Interviewer: The target is a PqqD family protein from an unclassified Pseudonocardia, possibly a single domain of it: MGGVTVRPVTGVDARVLDNGWMELHHPGGGALLCNLEETAMWLCLAENGWHVGDAAIRLADAWGCQPWNVRDRMNDWLDGLLAAGLVTHTPK

The starting nanobody, numbered sequentially along its chain, is: QVQLVESGGALVQPGGSLRLSCAASGFSGPITVVRWYRQAPGKEREWVAGMSVRNGRISYEDSVKGRFTISRDDARNTVYLQMNSLKPEDTAVYYCNVLSDDEYWGQGTQVTVSS

Folding the sequences together gives this model.
Amino acid sequence: MGGVTVRPVTGVDARVLDNGWMELHHPGGGALLCNLEETAMWLCLAENGWHVGDAAIRLADAWGCQPWNVRDRMNDWLDGLLAAGLVTHTPK
Amino acid sequence: QVQLVESGGALVQPGGSLRLSCAASGFSGPITVVRWYRQAPGKEREWVAGMSVRNGRISYEDSVKGRFTISRDDARNTVYLQMNSLKPEDTAVYYCNVLSDDEYWGQGTQVTVSS
């Protein structure tokens, strides 16, 4: 079965802080603080249509890493966002 | 055929405890995220708690933090929600939600907290 795509839940508010970290707020009260790496992943996903593969390639180039390594890190982080109700699967 | 069956909902007095269960079966792929939602009368369904199966990360909605605990039994493929210090505002239908190859919902179990 093909991969799952994600997107922010409607109403999620993302605010980049002065130190480059980011706060993600769900209208339902869920909140998450994202460090520099996680913030970069969020912004790169948003710029690449929320396609994990495309974002991972872009970040791997910028970070000097293999795309599969970045993809694994992004998927682990995204599972946490899914658990926190901050992102959801995109209908096919 | 995927099935999610919730159980454990009941009428309980304020301050009481309940443990909800969600038995998951029929999945063709790995379960990646488990969540609990609730819907009070006249309100929208809201996220309550979630757990990433892969890395064990757990999150709670602010009003239940410290009172509710999500857990999972991998061997039985069952998700639990332990609810302590229950309040009248916790009254709702509670839904199990599972992410795998798709998003799946249970039918819900009624929790009523009334003095």

Designer: All the structures and binding effects here come from computation, not measurement.

Interviewer: What does Arg57Phe do in the binder's CDR2?

Designer: Computed binding goes up. The arginine lies against the target's Leu32, and phenylalanine keeps that contact while also covering Gly80 and Ala84 on a target helix. A flat, nonpolar ring probably suits this uncharged patch better. The binder's Arg54 loses its salt bridge to the target's Asp79, but the variant becomes the running best.

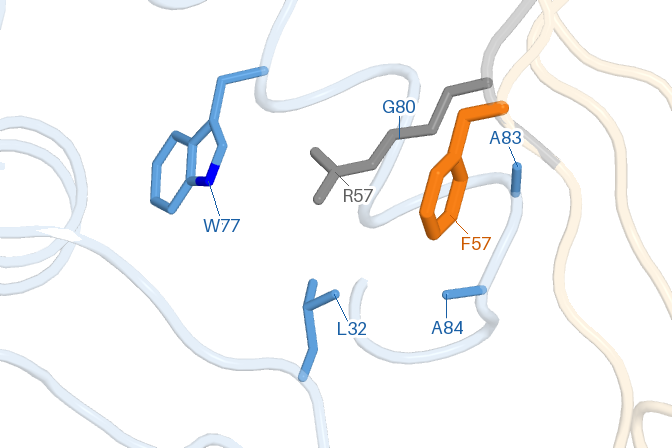
Arg57Phe, with the old side chain gray, the new one orange, and target residues including Leu32, Gly80 and Ala84 blue. In every panel, a dashed line is a polar contact in that particular model; a bond that most other predictions lack is treated as absent in the text.

Interviewer: And Val33Gly, in CDR1?

Designer: Predicted binding is much weaker, and no reliable binding arrangement emerges. Valine rests against the target's Asp79, Leu82 and Ala83, so removing its side chain plausibly leaves a hollow against that helix.

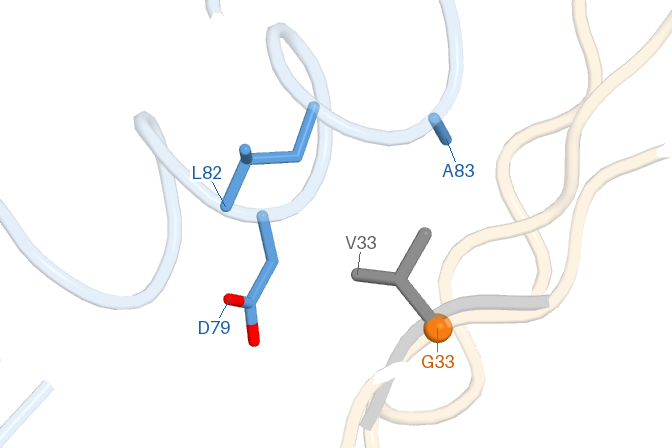
Val33Gly laid onto the earlier design's pose, with the target's Asp79, Leu82 and Ala83.

Interviewer: How about Ser59Leu/Glu103Thr?

Designer: The pair is computed to be very unfavorable, with no dependable placement on the target. Beforehand, Ser59 in CDR2 touches the target's Ala84, while Glu103 in CDR3 has no consistent partner. Branched leucine might crowd Ala84, but either substitution could be responsible.

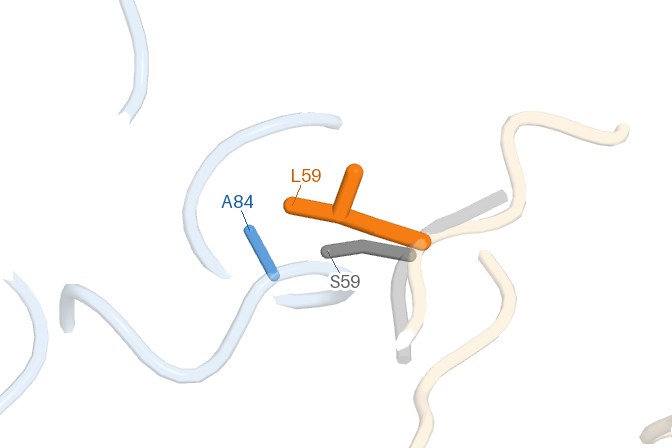
Ser59Leu beside the target's Ala84.

Interviewer: What happens with Phe57Ile/Asp102Val?

Designer: Computed binding goes down. The binder shifts, and isoleucine meets the target's Asp76 and Asp79 in place of the ring's Leu32, Gly80 and Ala84. Position 102, in CDR3, has no lasting contact either way. The binder's Thr32 reaches the target's His89 and the Arg54 salt bridge returns, but binder residues Arg35 and Trp47 lose their packing against Ala83. Losing the ring is a likely cause, though it is not isolated.

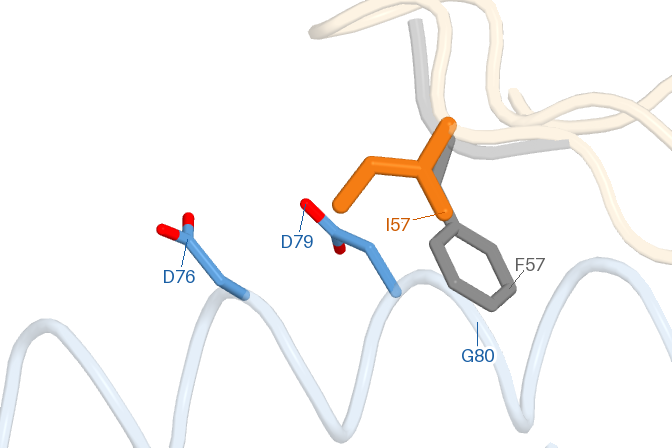
Phe57Ile, with the old binder laid onto the new pose, near the target's Asp76, Asp79 and Gly80.

Interviewer: What about Thr32Arg/Arg35Lys/Ser52Ala?

Designer: Predicted binding is stronger, and all three are carried forward. In CDR1, threonine only grazes the target's Asp79, whereas arginine lies along it and forms a salt bridge. Lys35 keeps the contact with the target's Ala83 without the old hydrogen bond to Leu82's backbone, and Ala52 in CDR2 touches Asp79 as serine does. The binder's Phe57 also gains Ala83 and its Glu103 gains His89, while its Leu99 leaves Leu82. The new charge pair is an appealing explanation, but the credit belongs to the group.

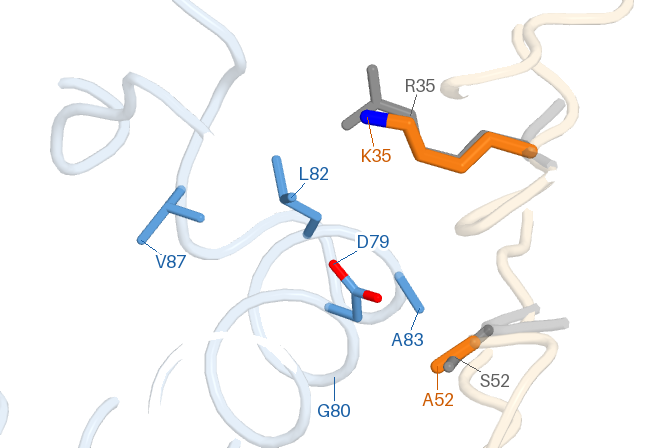
Arg35Lys and Ser52Ala, with target residues including Asp79, Leu82 and Ala83.

Interviewer: Does Ser59Thr make a difference?

Designer: Computed binding is about the same, so serine stays. Both side chains touch the target's Ala84, and the extra methyl group finds no new partner. Elsewhere, the binder's framework residue Trp47 gains a backbone hydrogen bond with the target's Gly28, while Phe57 loses Ala83.

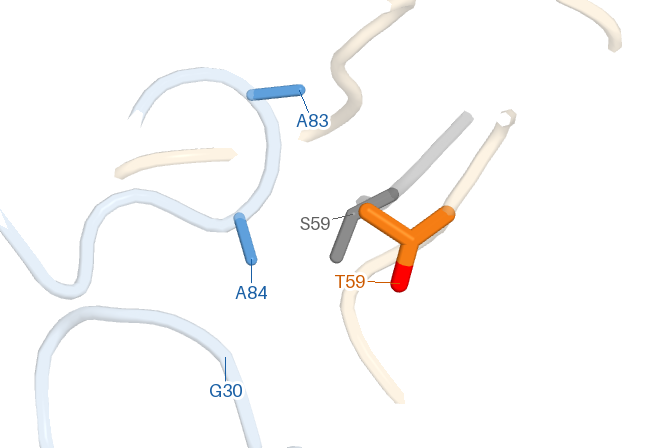
Ser59Thr near the target's Gly30, Ala83 and Ala84.

Interviewer: And Ala52Leu/Ser59Glu/Leu99Gln?

Designer: Computed binding goes down sharply. Leu52 still touches the target's Asp79, Glu59 still touches Ala84, and Gln99 in CDR3 turns a packing contact with His89 into a hydrogen bond. The binder's Asp62 reaches the target's Gly28 and Gly29, but Trp47 loses its packing against Gly30 and Ala83, and Arg54 loses a salt bridge with Asp72. Extra bulk at 52 or a charge beside nonpolar Ala84 may unseat the binder. The substitutions cannot be judged separately.

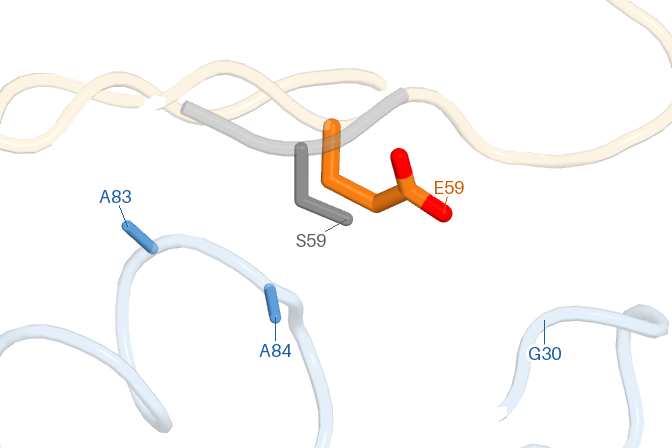
Ser59Glu near the target's Gly30, Ala83 and Ala84.

Interviewer: How does Arg32Ser/Gly50Thr fare?

Designer: Far weaker binding is predicted, without a trustworthy model of the complex. Serine cannot make arginine's salt bridge to the target's Asp79, and threonine adds a branched side chain in CDR2 where glycine just brushes Ala83. Either could be costly.

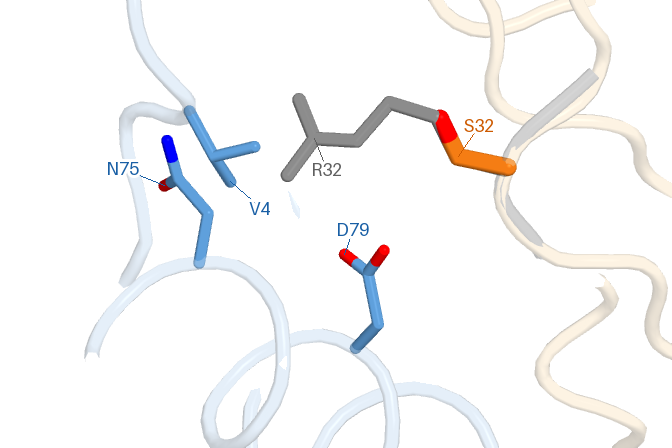
Arg32Ser laid onto the earlier design's pose, with the target's Val4, Asn75 and Asp79.

Interviewer: What does Val33Lys do?

Designer: It is computed to be strongly unfavorable, and the binder finds no convincing placement. The target's Asp79 is nearby, but valine also covers Leu82 and Ala83. A long, charged side chain presumably fits that spot poorly. With the glycine result, this suggests a need for compact, nonpolar bulk.

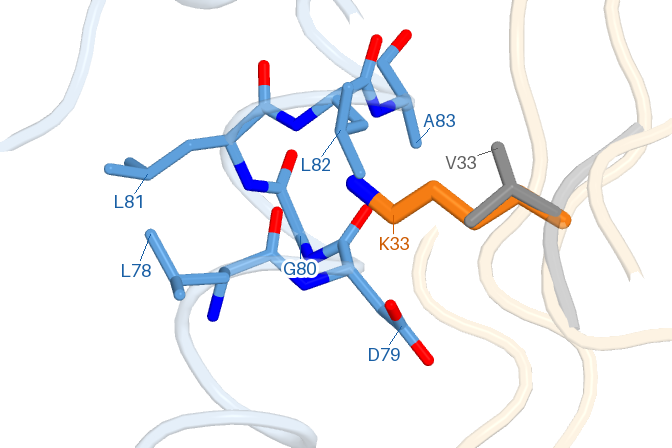
Val33Lys laid onto the earlier design's pose, with target residues including Asp79, Leu82 and Ala83.

Interviewer: And Val33Ile/Gly50Ala?

Designer: Predicted binding is much weaker. Isoleucine keeps valine's partners, and alanine now presses against the target's Ala83. The binder's Asn55 and Ser59 gain hydrogen bonds to the target's backbone, but Trp47 loses its packing against Gly30 and Ala83 and its hydrogen bond to Ala83's backbone. Each substitution adds just one carbon, which suggests a tight fit, though either could be the cause.

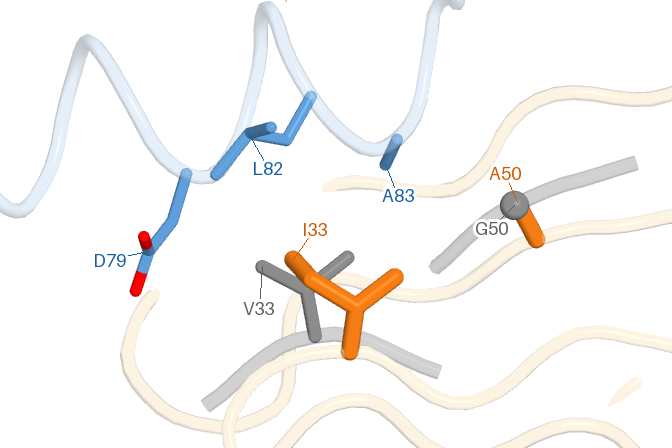
Val33Ile and Gly50Ala, with the target's Asp79, Leu82 and Ala83.

Interviewer: What comes of Asn55Thr/Leu99Ile?

Designer: Computed binding goes up, making this the running best. In CDR2, threonine settles against the target's Asp76, which asparagine only skims. In CDR3, isoleucine trades leucine's contact with His89 for the target's Val4 and Leu82, natural partners for a nonpolar side chain. Arg54 loses its salt bridge with Asp72. Better packing at either position may explain the gain.

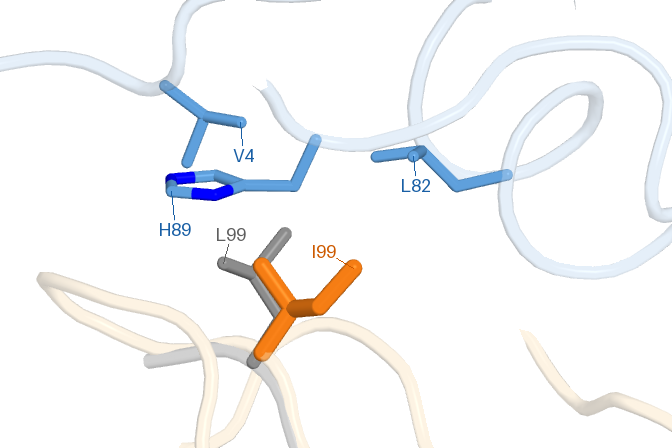
Leu99Ile with the target's Val4, Leu82 and His89.

Interviewer: What about Asp101Tyr, in CDR3?

Designer: Predicted binding is essentially unchanged, and it is not kept. Aspartate has no regular partner, and tyrosine merely brushes the target's Met1 and His89, while the binder's Arg32 loses touch with Val4. The ring seems too peripheral to help.

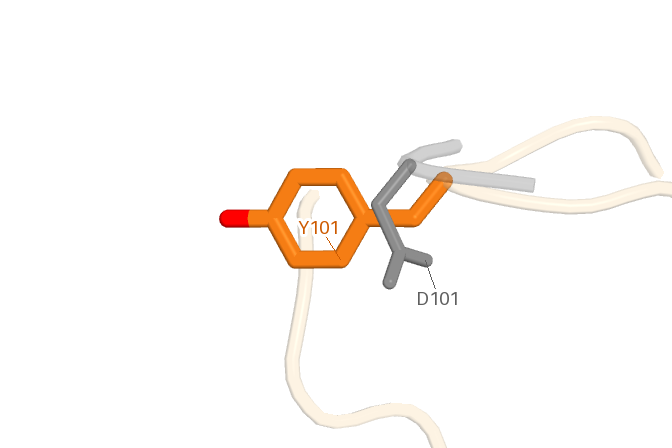
Asp101Tyr, with no target residue close enough to be drawn.

Interviewer: And Gly50Ser by itself?

Designer: Computed binding goes down. Glycine's backbone forms a hydrogen bond with that of the target's Ala83. Serine also bonds to that backbone and presses against the residue, but the binder's Lys35 loses Ala83, and Trp47 loses both its Gly30 contact and its hydrogen bond to Ala83. Even a small side chain appears to pry the neighbors away, which fits the alanine and threonine variants too.

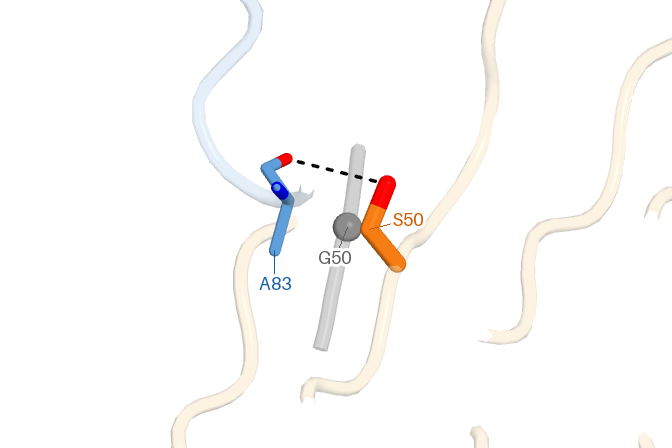
Gly50Ser beside the target's Ala83.

Interviewer: How does Ser100Tyr turn out?

Designer: It is computed to be roughly neutral, so serine stays. Both residues make only glancing contact with the target's Val4 from CDR3. The binder's Asp102 gains a hydrogen bond to the target's His89, with no evident benefit.

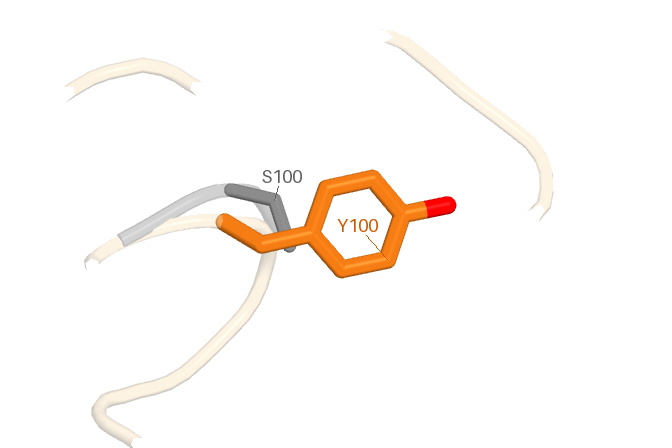
Ser100Tyr, with no target residue near enough to be drawn.

Interviewer: What about Arg32Gln/Ala52Pro?

Designer: Predicted binding is far weaker. Glutamine offers the target's Asp79 a hydrogen bond in place of arginine's salt bridge and packing, and it gives up Val4. Proline still touches Asp79 but may constrain the CDR2 backbone. The binder's Thr55 loses Asp76, while Trp47 gains a backbone hydrogen bond with Gly28. The lost charge could matter, as could the proline.

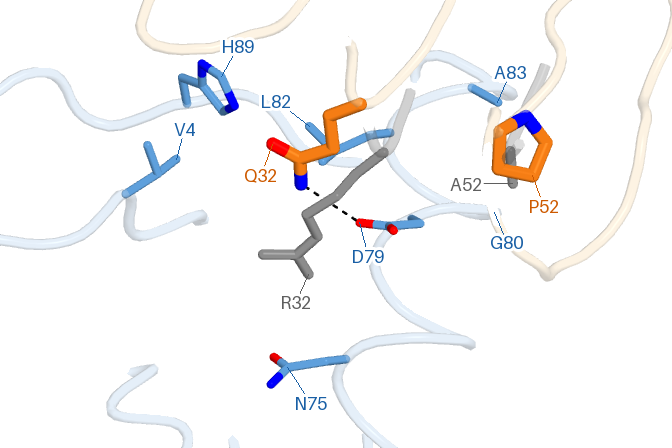
Arg32Gln and Ala52Pro, with target residues including Val4 and Asp79.

Interviewer: And Gly50Ser/Ser100Asp?

Designer: This combination is computed to be very unfavorable. Ser50 again meets the target's Ala83, with the same losses at the binder's Lys35 and Trp47. Position 100 swaps a faint contact with Val4 for a faint one with His89. The drop is larger than with Gly50Ser alone, so aspartate may add a cost, though the contacts do not show why.

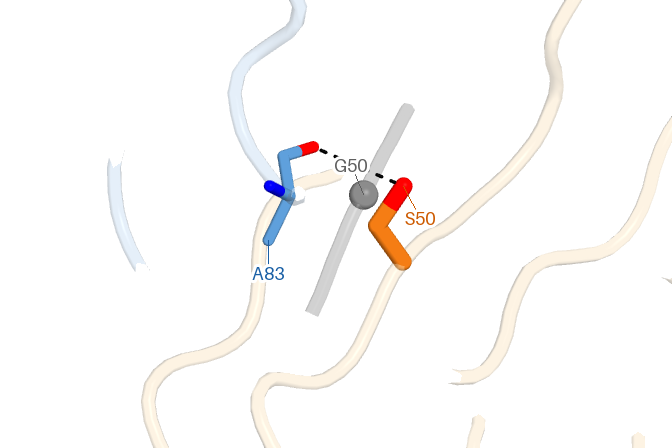
Gly50Ser next to the target's Ala83.

Interviewer: What does Ser59Ala do?

Designer: Computed binding holds about level, and the running best stands. Alanine touches the target's Ala84 just as serine does, so the hydroxyl seems dispensable.

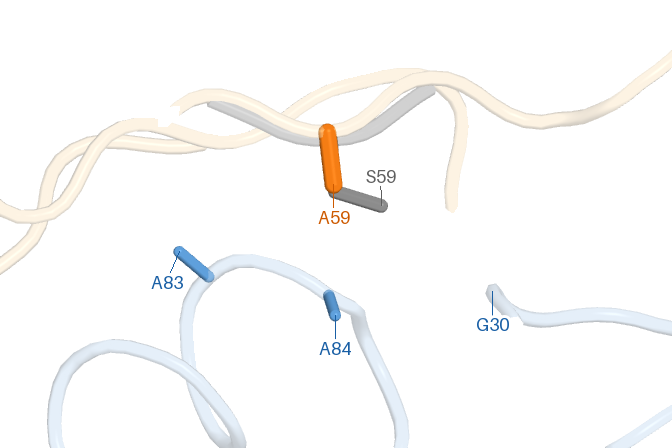
Ser59Ala near the target's Gly30, Ala83 and Ala84.

Interviewer: And Ser59Met?

Designer: Predicted binding is about the same, so it is not adopted. Methionine extends beyond Ala84 to the target's Gly30 and Leu32, while the binder's Arg32 loses Val4. More contact brings no clear gain here. Since this long side chain is tolerated, size alone is unlikely to explain the leucine and glutamate variants, both of which carry other substitutions.

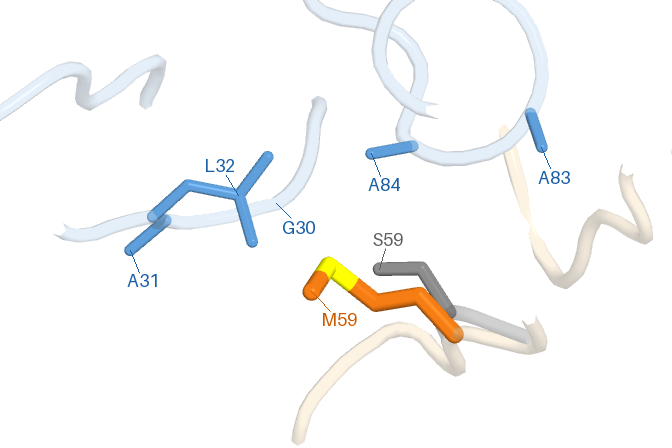
Ser59Met with target residues including Gly30, Leu32 and Ala84.

Interviewer: Which design is best overall?

Designer: The one carrying Thr32Arg/Arg35Lys/Ser52Ala/Asn55Thr/Arg57Phe/Leu99Ile. Its predicted binding is much stronger than the starting design's, and its interface is modelled with confidence. Its sequence is: QVQLVESGGALVQPGGSLRLSCAASGFSGPIRVVKWYRQAPGKEREWVAGMAVRTGFISYEDSVKGRFTISRDDARNTVYLQMNSLKPEDTAVYYCNVISDDEYWGQGTQVTVSS

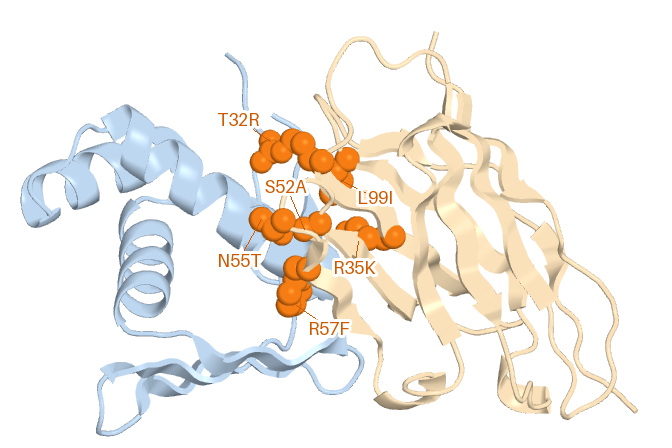
The whole final complex, with the target pale blue, the binder pale orange, and side chains that differ from the start as orange spheres.

Interviewer: What does this target want from a binder?

Designer: The predictions favor a close fit along the target's helix from Asp76 to Ala84. Around Leu82 and Ala83, that means a compact valine at binder position 33, Lys35 alongside it, and glycine at 50, whose backbone bonds to Ala83. Framework Trp47 spans the target's Gly29, Gly30 and Ala83 to Gly85, and loses contacts in several variants with weaker predicted binding.

On the nonpolar flanks, the predictions favor an aromatic ring at 57, against the target's Leu32 and Gly80, and isoleucine at 99, against Val4 and Leu82. On the acidic side, Arg32 pairs with the target's Asp79 and Arg54 with Asp76, with small Ala52 and Thr55 nestled beside them. Of the adopted substitutions, only Arg57Phe is shown to help alone.

Position 59 accepts serine, threonine, alanine or methionine, and tyrosine at 100 or 101 adds no clear benefit. The predictions argue against a side chain at 50, against removing or charging the one at 33 and, less directly, against giving up the positive charge at 32 or putting leucine or proline at 52.